# Fitting a minibinder to DinB

The starting design is an 82-residue minibinder that lays its first helix across a helical face of the bacterial damage-inducible protein DinB, with two loops and its third helix making contacts alongside.

Target sequence: MDDTLHHLFRYKAWANDQLLTALARLGDSSSITALAIKALSHTYVVDRIFAAHIRREAHGYASANLSEMPTLEDLSTDLRRSDQEYIDYVSTLDLDQLAERIDFAFTDGAQGRMSREEMLMHVVTHGAGHRGQVSAVMLLNSVPPARDGFTTYLHEAQASTRGRVAARA

Starting design: SKNADTIEDADRDIAIQALIMAVLPKLIKENPKYAGYDALDISGISPEQPFYKDTVKEVVKLSGESEEYVIEQFEELLELSK

Folding the sequences together gives this model.
Amino acid sequence: MDDTLHHLFRYKAWANDQLLTALARLGDSSSITALAIKALSHTYVVDRIFAAHIRREAHGYASANLSEMPTLEDLSTDLRRSDQEYIDYVSTLDLDQLAERIDFAFTDGAQGRMSREEMLMHVVTHGAGHRGQVSAVMLLNSVPPARDGFTTYLHEAQASTRGRVAARA
Amino acid sequence: SKNADTIEDADRDIAIQALIMAVLPKLIKENPKYAGYDALDISGISPEQPFYKDTVKEVVKLSGESEEYVIEQFEELLELSK
């Protein structure tokens, strides 16, 4: 069964890449870039924490934020690599593995219990929320937001099967 | 507070920083005395300036957060912009 989770993680990687590319054009000194680095580095940390939980592995993060903010270049490299790792990981999962419930600790020590599928959905939705915040701020400052949208991604990724559907809207 | 330990705390920090970034252009547009500011280049903003104080007041009003917390978030955003 070809699954929607696989498409969602390819969408996540595509949307992050669109935003990172737009930020590179905007430049490091912009206040929008400062906000975006904060939001996306937090997304990266959460993604790495949940990557460990999904695999039942330990991680070294004491909080959901980095203690020092990365450069846009370093963040871009790390986030793109993390997104590809998630794409590769999701492709290995079967239905029983997706349904498996995992006990874990939040960074403050609170206990959590989620299925692998619920954790994967959290990673997708959490990242989308933060991209939305940055895009809204871009718009309010008359900076065109990066392209984003699952339907836009799908029509670009499936252009050969859907003809030449415009995936830029 | 000082460093967000939970996802929820970090999400709150980012939401307030985003709100600051929304308020800056609004205040510039609505107040001719602030026409010299640029919401995209905040490196020259400091706590002594009426613009800084008005930004803090508006964010407190809109969010219901404490003044101390809003100042903390504004200072972090300013530091990132240097």

All structures and outcomes here are computational predictions, and none has been tested experimentally.

On binder helix 1, I7 rests against target V46 and F50, D11 hydrogen-bonds to target H42, H126 and H130, and I14 packs beside those histidines. Farther along, binder M21 lies among target S31, I32, L35 and V137. The binder's N-terminal loop runs past target S63 and A64, while its loop around L40 meets target S31. From helix 3, binder E76 forms a salt bridge with target K38.

## The loops and the edges of the site

Trial 1 makes the replacements D5Y/D13Y/S81I, which weaken predicted affinity relative to the starting design. Both tyrosines reach target N65, and binder Y5 keeps the backbone hydrogen bonds of the aspartate. Binder I81 only grazes the target, as the serine does, while binder I14 loses its packing against target K38. The added contacts do not explain the decline, and no single replacement can be blamed.

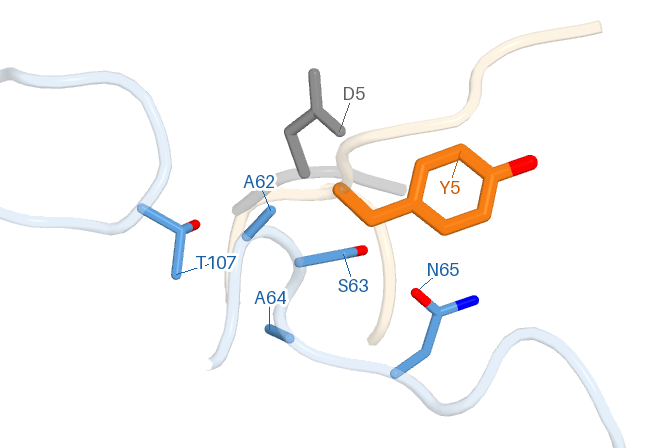
Binder D5Y, with the old side chain in gray, the new one in orange, and target S63, A64, N65 and T107 in blue. The close-ups each come from a single predicted structure, whose polar contacts are dashed; the text counts only contacts that most of the models share.

In trial 2, the I42S change decreases the binder's predicted affinity. The isoleucine packs against target S31, which the serine hardly reaches, and binder A39 loses its backbone hydrogen bond there too. Binder S81 gains a bond to target S31, but this apparently does not repay the loop's lost support.

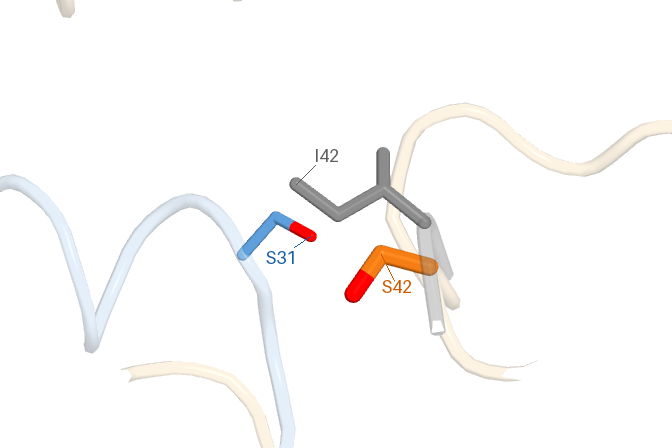
Binder I42S beside target S31.

Introducing P25A in trial 3 keeps predicted affinity about level. The proline lies against target N141, whereas the alanine lies against target L140, and a backbone bond to target S31 passes from binder A39 to I42. This looks like an even exchange, and the starting design remains the running best.

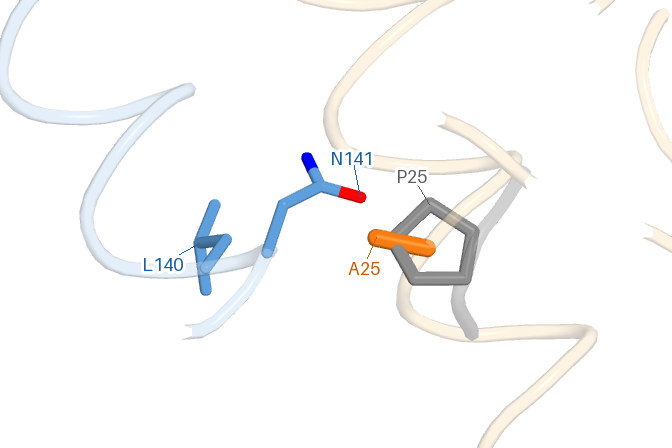
Binder P25A with target L140 and N141.

With L40Y, in trial 4, the modelled complex is far looser than with the running best. The leucine packs against target I32 and N141 and pairs its backbone with that of target S31. The tyrosine keeps only the N141 contact. Its long, rigid side chain probably cannot fit while the loop backbone stays in bonding position.

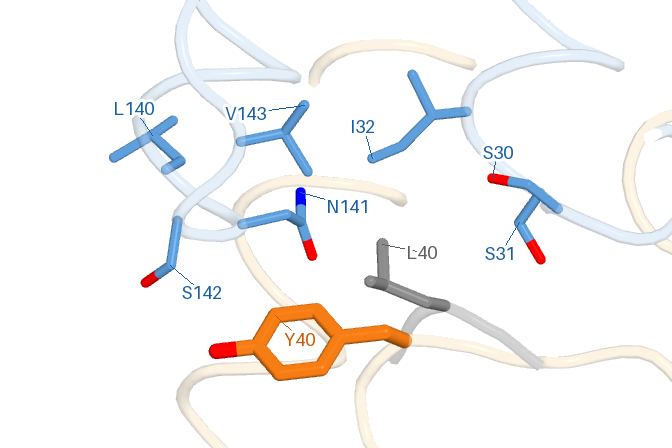
Binder L40Y with target S31, I32, L140 and N141.

Predicted affinity after A4K, in trial 5, is essentially unchanged. The alanine's backbone bond to target S63 disappears, and the lysine merely brushes target N65, suggesting that this bond contributes little.

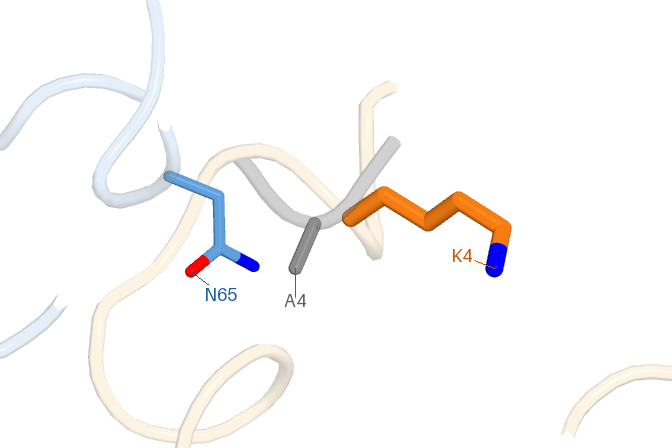
Binder A4K near target N65.

## Helix 1 and the face beneath it

Trial 6 places I7W/Q17V/M21W in the running best, and predicted binding shifts sharply for the worse. Beforehand, binder I7 and M21 occupy largely hydrophobic patches, while Q17 skims target L35 and K38. Afterward, the binder cannot be placed reliably, so there are no new contacts to read. The tryptophans may be too bulky for those patches, though the three effects cannot be separated.

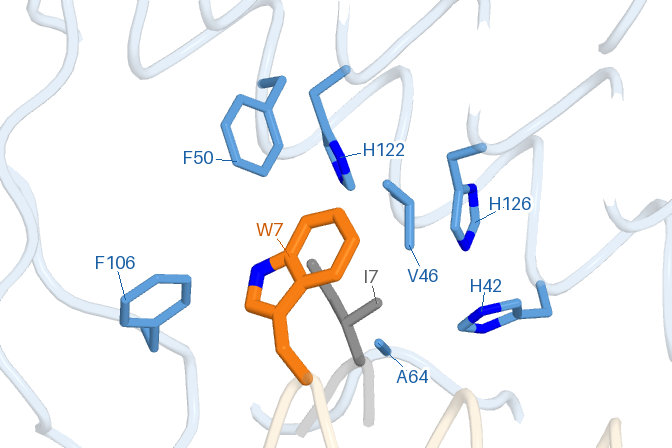
Binder I7W with target H42, V46, F50 and H126.

Trial 7 combines I14T/D41E/L80R, which greatly weakens predicted affinity. In the running best, binder I14 contacts target K38, A39, H42 and H130, binder L80 contacts target K38 and M69, and binder D41 is peripheral. The variant has no dependable docking geometry. Threonine offers less nonpolar surface, and arginine would bring a positive charge near target K38, so either could contribute.

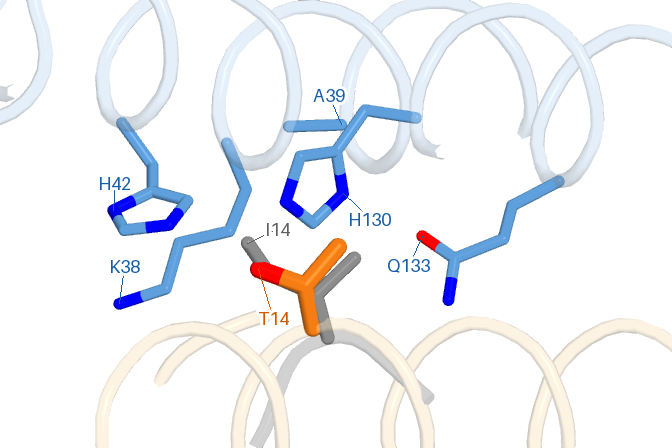
Binder I14T with target K38, A39, H42 and H130.

In trial 8, the D11Y change alone decreases predicted affinity severely. The aspartate's compact carboxylate hydrogen-bonds to target H42, H126 and H130, and with tyrosine the binding mode becomes uncertain. A large neutral ring presumably can neither fit that polar site nor reproduce its bonds.

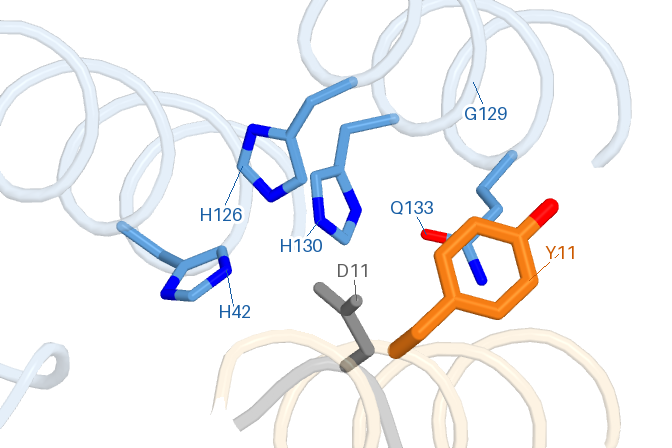
Binder D11Y with target H42, H126 and H130.

Introducing A22M in trial 9 raises predicted affinity. The alanine scarcely reaches target L140, but the methionine packs against target A136, V137 and L140. A longer, flexible, nonpolar side chain seems to cover hydrophobic surface that alanine leaves unused, outweighing the lost contact between binder L77 and target L35. This design becomes the running best.

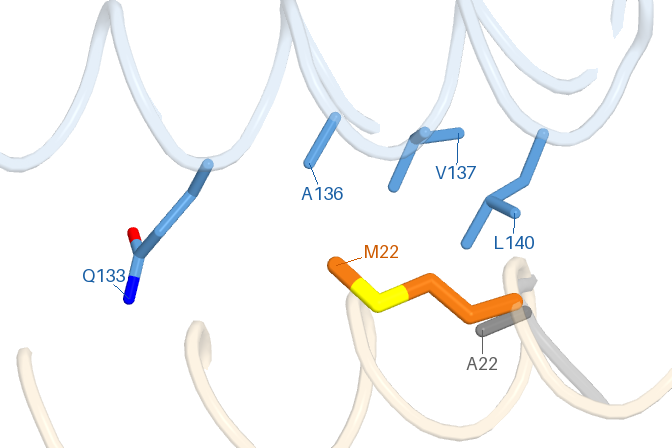
Binder A22M with target A136, V137 and L140.

## The N-terminal loop and the length of helix 1

In trial 10, the complex bearing A4S is predicted to be about as tight as the running best. Here alanine and serine alike only skirt target S63, A64 and N65, so the hydroxyl has no steady partner. Binder D5 gains a backbone bond to target A64 without evident benefit, and the replacement is not kept.

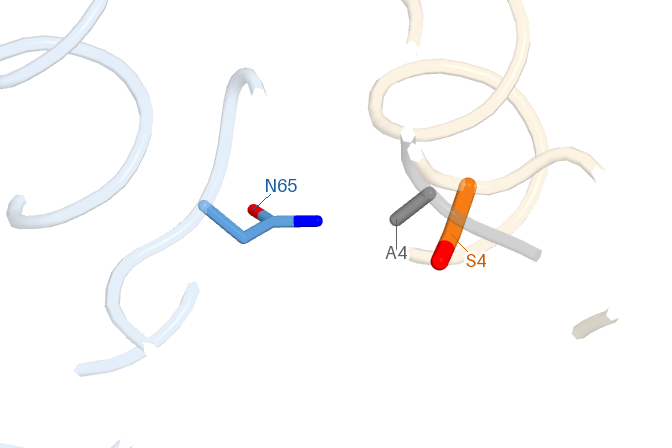
Binder A4S near target N65.

Predicted affinity after D11S/A15V/L77V, in trial 11, is much reduced. Binder A15 and L77 make only glancing contacts in the running best, whereas D11 engages the target histidines. No trustworthy arrangement emerges for the variant. Serine is small and tyrosine large, so loss of the carboxylate is a plausible common cause here and in trial 8, although the valines may share the blame.

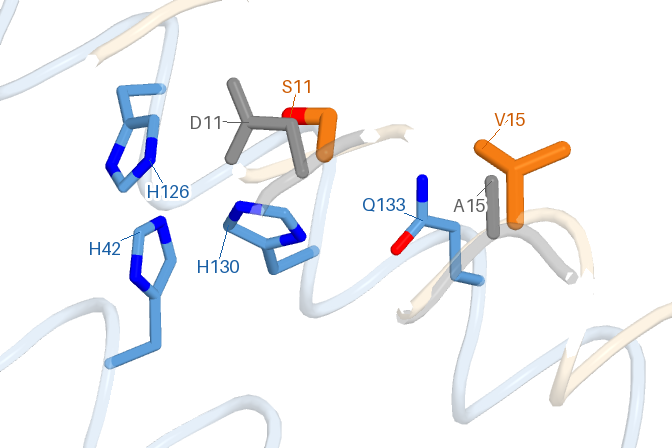
Binder D11S/A15V with target H42, H126, H130 and Q133.

Trial 12 puts A4T/M22Y/S81T into the running best, and the shift in predicted binding is strongly unfavorable. Binder T4 stays marginal and T81 packs against target S31. Binder Y22 retains the methionine's contact with target L140 but loses A136 and V137. Farther away, binder D11 loses its bonds to target H42 and H126. The rigid ring may displace helix 1, but it is never tested alone.

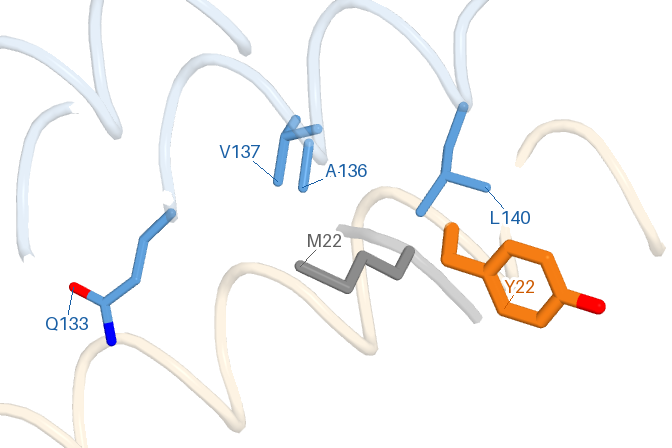
Binder M22Y with target A136, V137 and L140.

Trial 13 brings in D5K/P25A/A39G, which improves predicted affinity. At binder position 5, a backbone bond to target T107 gives way to backbone bonds with target S63 and A64, and the lysine forms no salt bridge. Binder position 25 again trades target N141 for L140, while G39 stays as marginal as the alanine.

Elsewhere, binder K29 bonds to the backbone of target L140, binder S81 bonds to target S31, and binder L77 regains target L35, although binder M21 and L40 lose contacts with target N141. The interface may be settling differently. P25A alone is neutral in the starting design, and the gain cannot be assigned to any one replacement. All three join A22M in the running best.

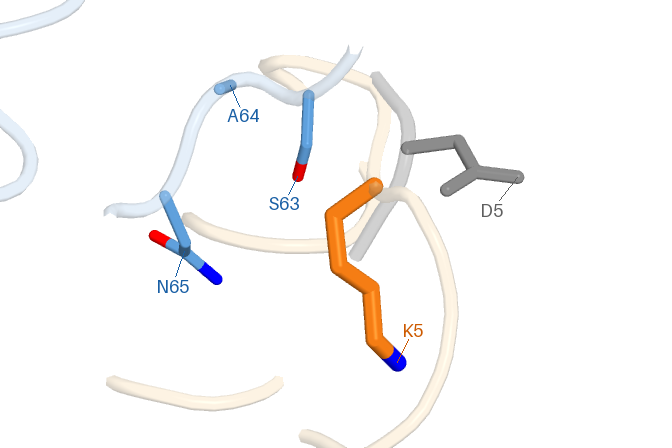
Binder D5K with target S63, A64 and N65.

## The middle loop and helix 3

In trial 14, the L40H change does not appreciably alter predicted affinity. Like leucine, the histidine pairs its backbone with target S31 and packs against target I32, and it adds a bond to the backbone of target N141. Tyrosine, in an earlier background, loses the first two contacts, so preserving them may matter more than having an aliphatic side chain. The running best keeps its leucine.

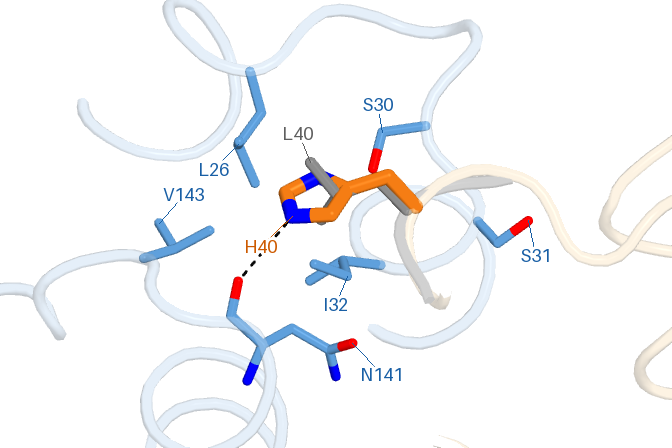
Binder L40H with target S31, I32 and N141.

Introducing N3Y/A4S/L80F in trial 15 lowers predicted affinity. Binder Y3 stays on the fringe, S4 bonds to the backbone of target A62, and F80 meets target K38 and M69 as leucine does. Binder L77 loses target L35, perhaps because the ring nudges helix 3, but the contacts do not settle the cause.

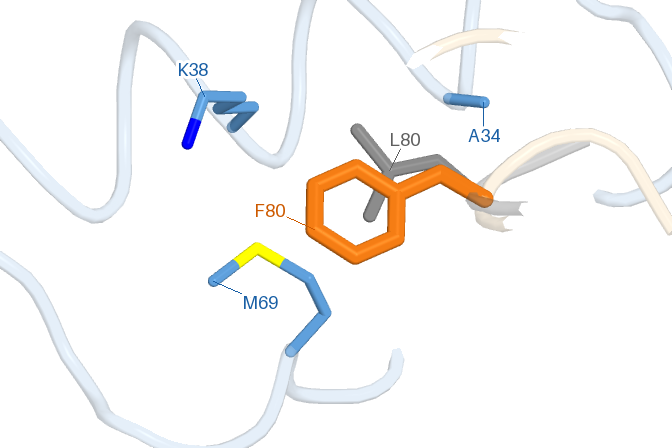
Binder L80F with target A34, K38 and M69.

## The whole interface

The best design comes from trial 13 and carries D5K/A22M/P25A/A39G. It is predicted to bind far better than the starting design.

Final design: SKNAKTIEDADRDIAIQALIMMVLAKLIKENPKYAGYDGLDISGISPEQPFYKDTVKEVVKLSGESEEYVIEQFEELLELSK

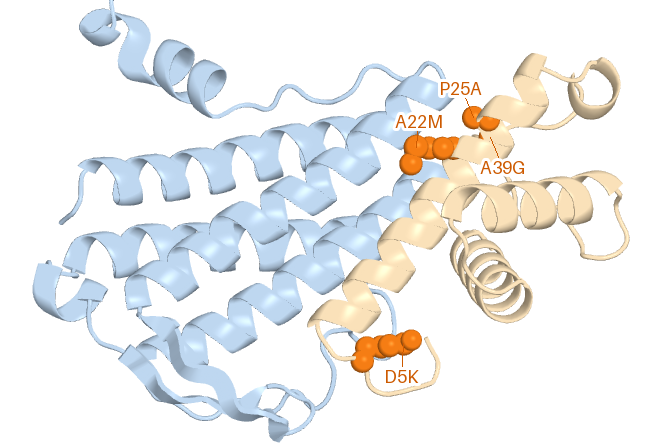
The final complex, with the target in pale blue, the binder in pale orange, and the side chains that differ from the start as orange spheres.

Against DinB, the predictions favor a helix with aspartate at binder position 11, facing target H42, H126 and H130. Around it they favor medium-sized nonpolar side chains at binder I7, I14 and M21, with L80 on helix 3, though these are only tested in combinations. The clearest single gain is a flexible methionine at binder position 22, reaching target V137 and L140.

In the middle loop, the predictions favor isoleucine over serine at binder position 42, and leucine or histidine at 40 with the backbone paired to target S31. Binder position 4 tolerates both lysine and serine. The predictions argue against tyrosine at binder position 11 or 40 and, less certainly, against large aromatic rings at 7, 21, 22 and 80, or polar replacements for I14 and L80.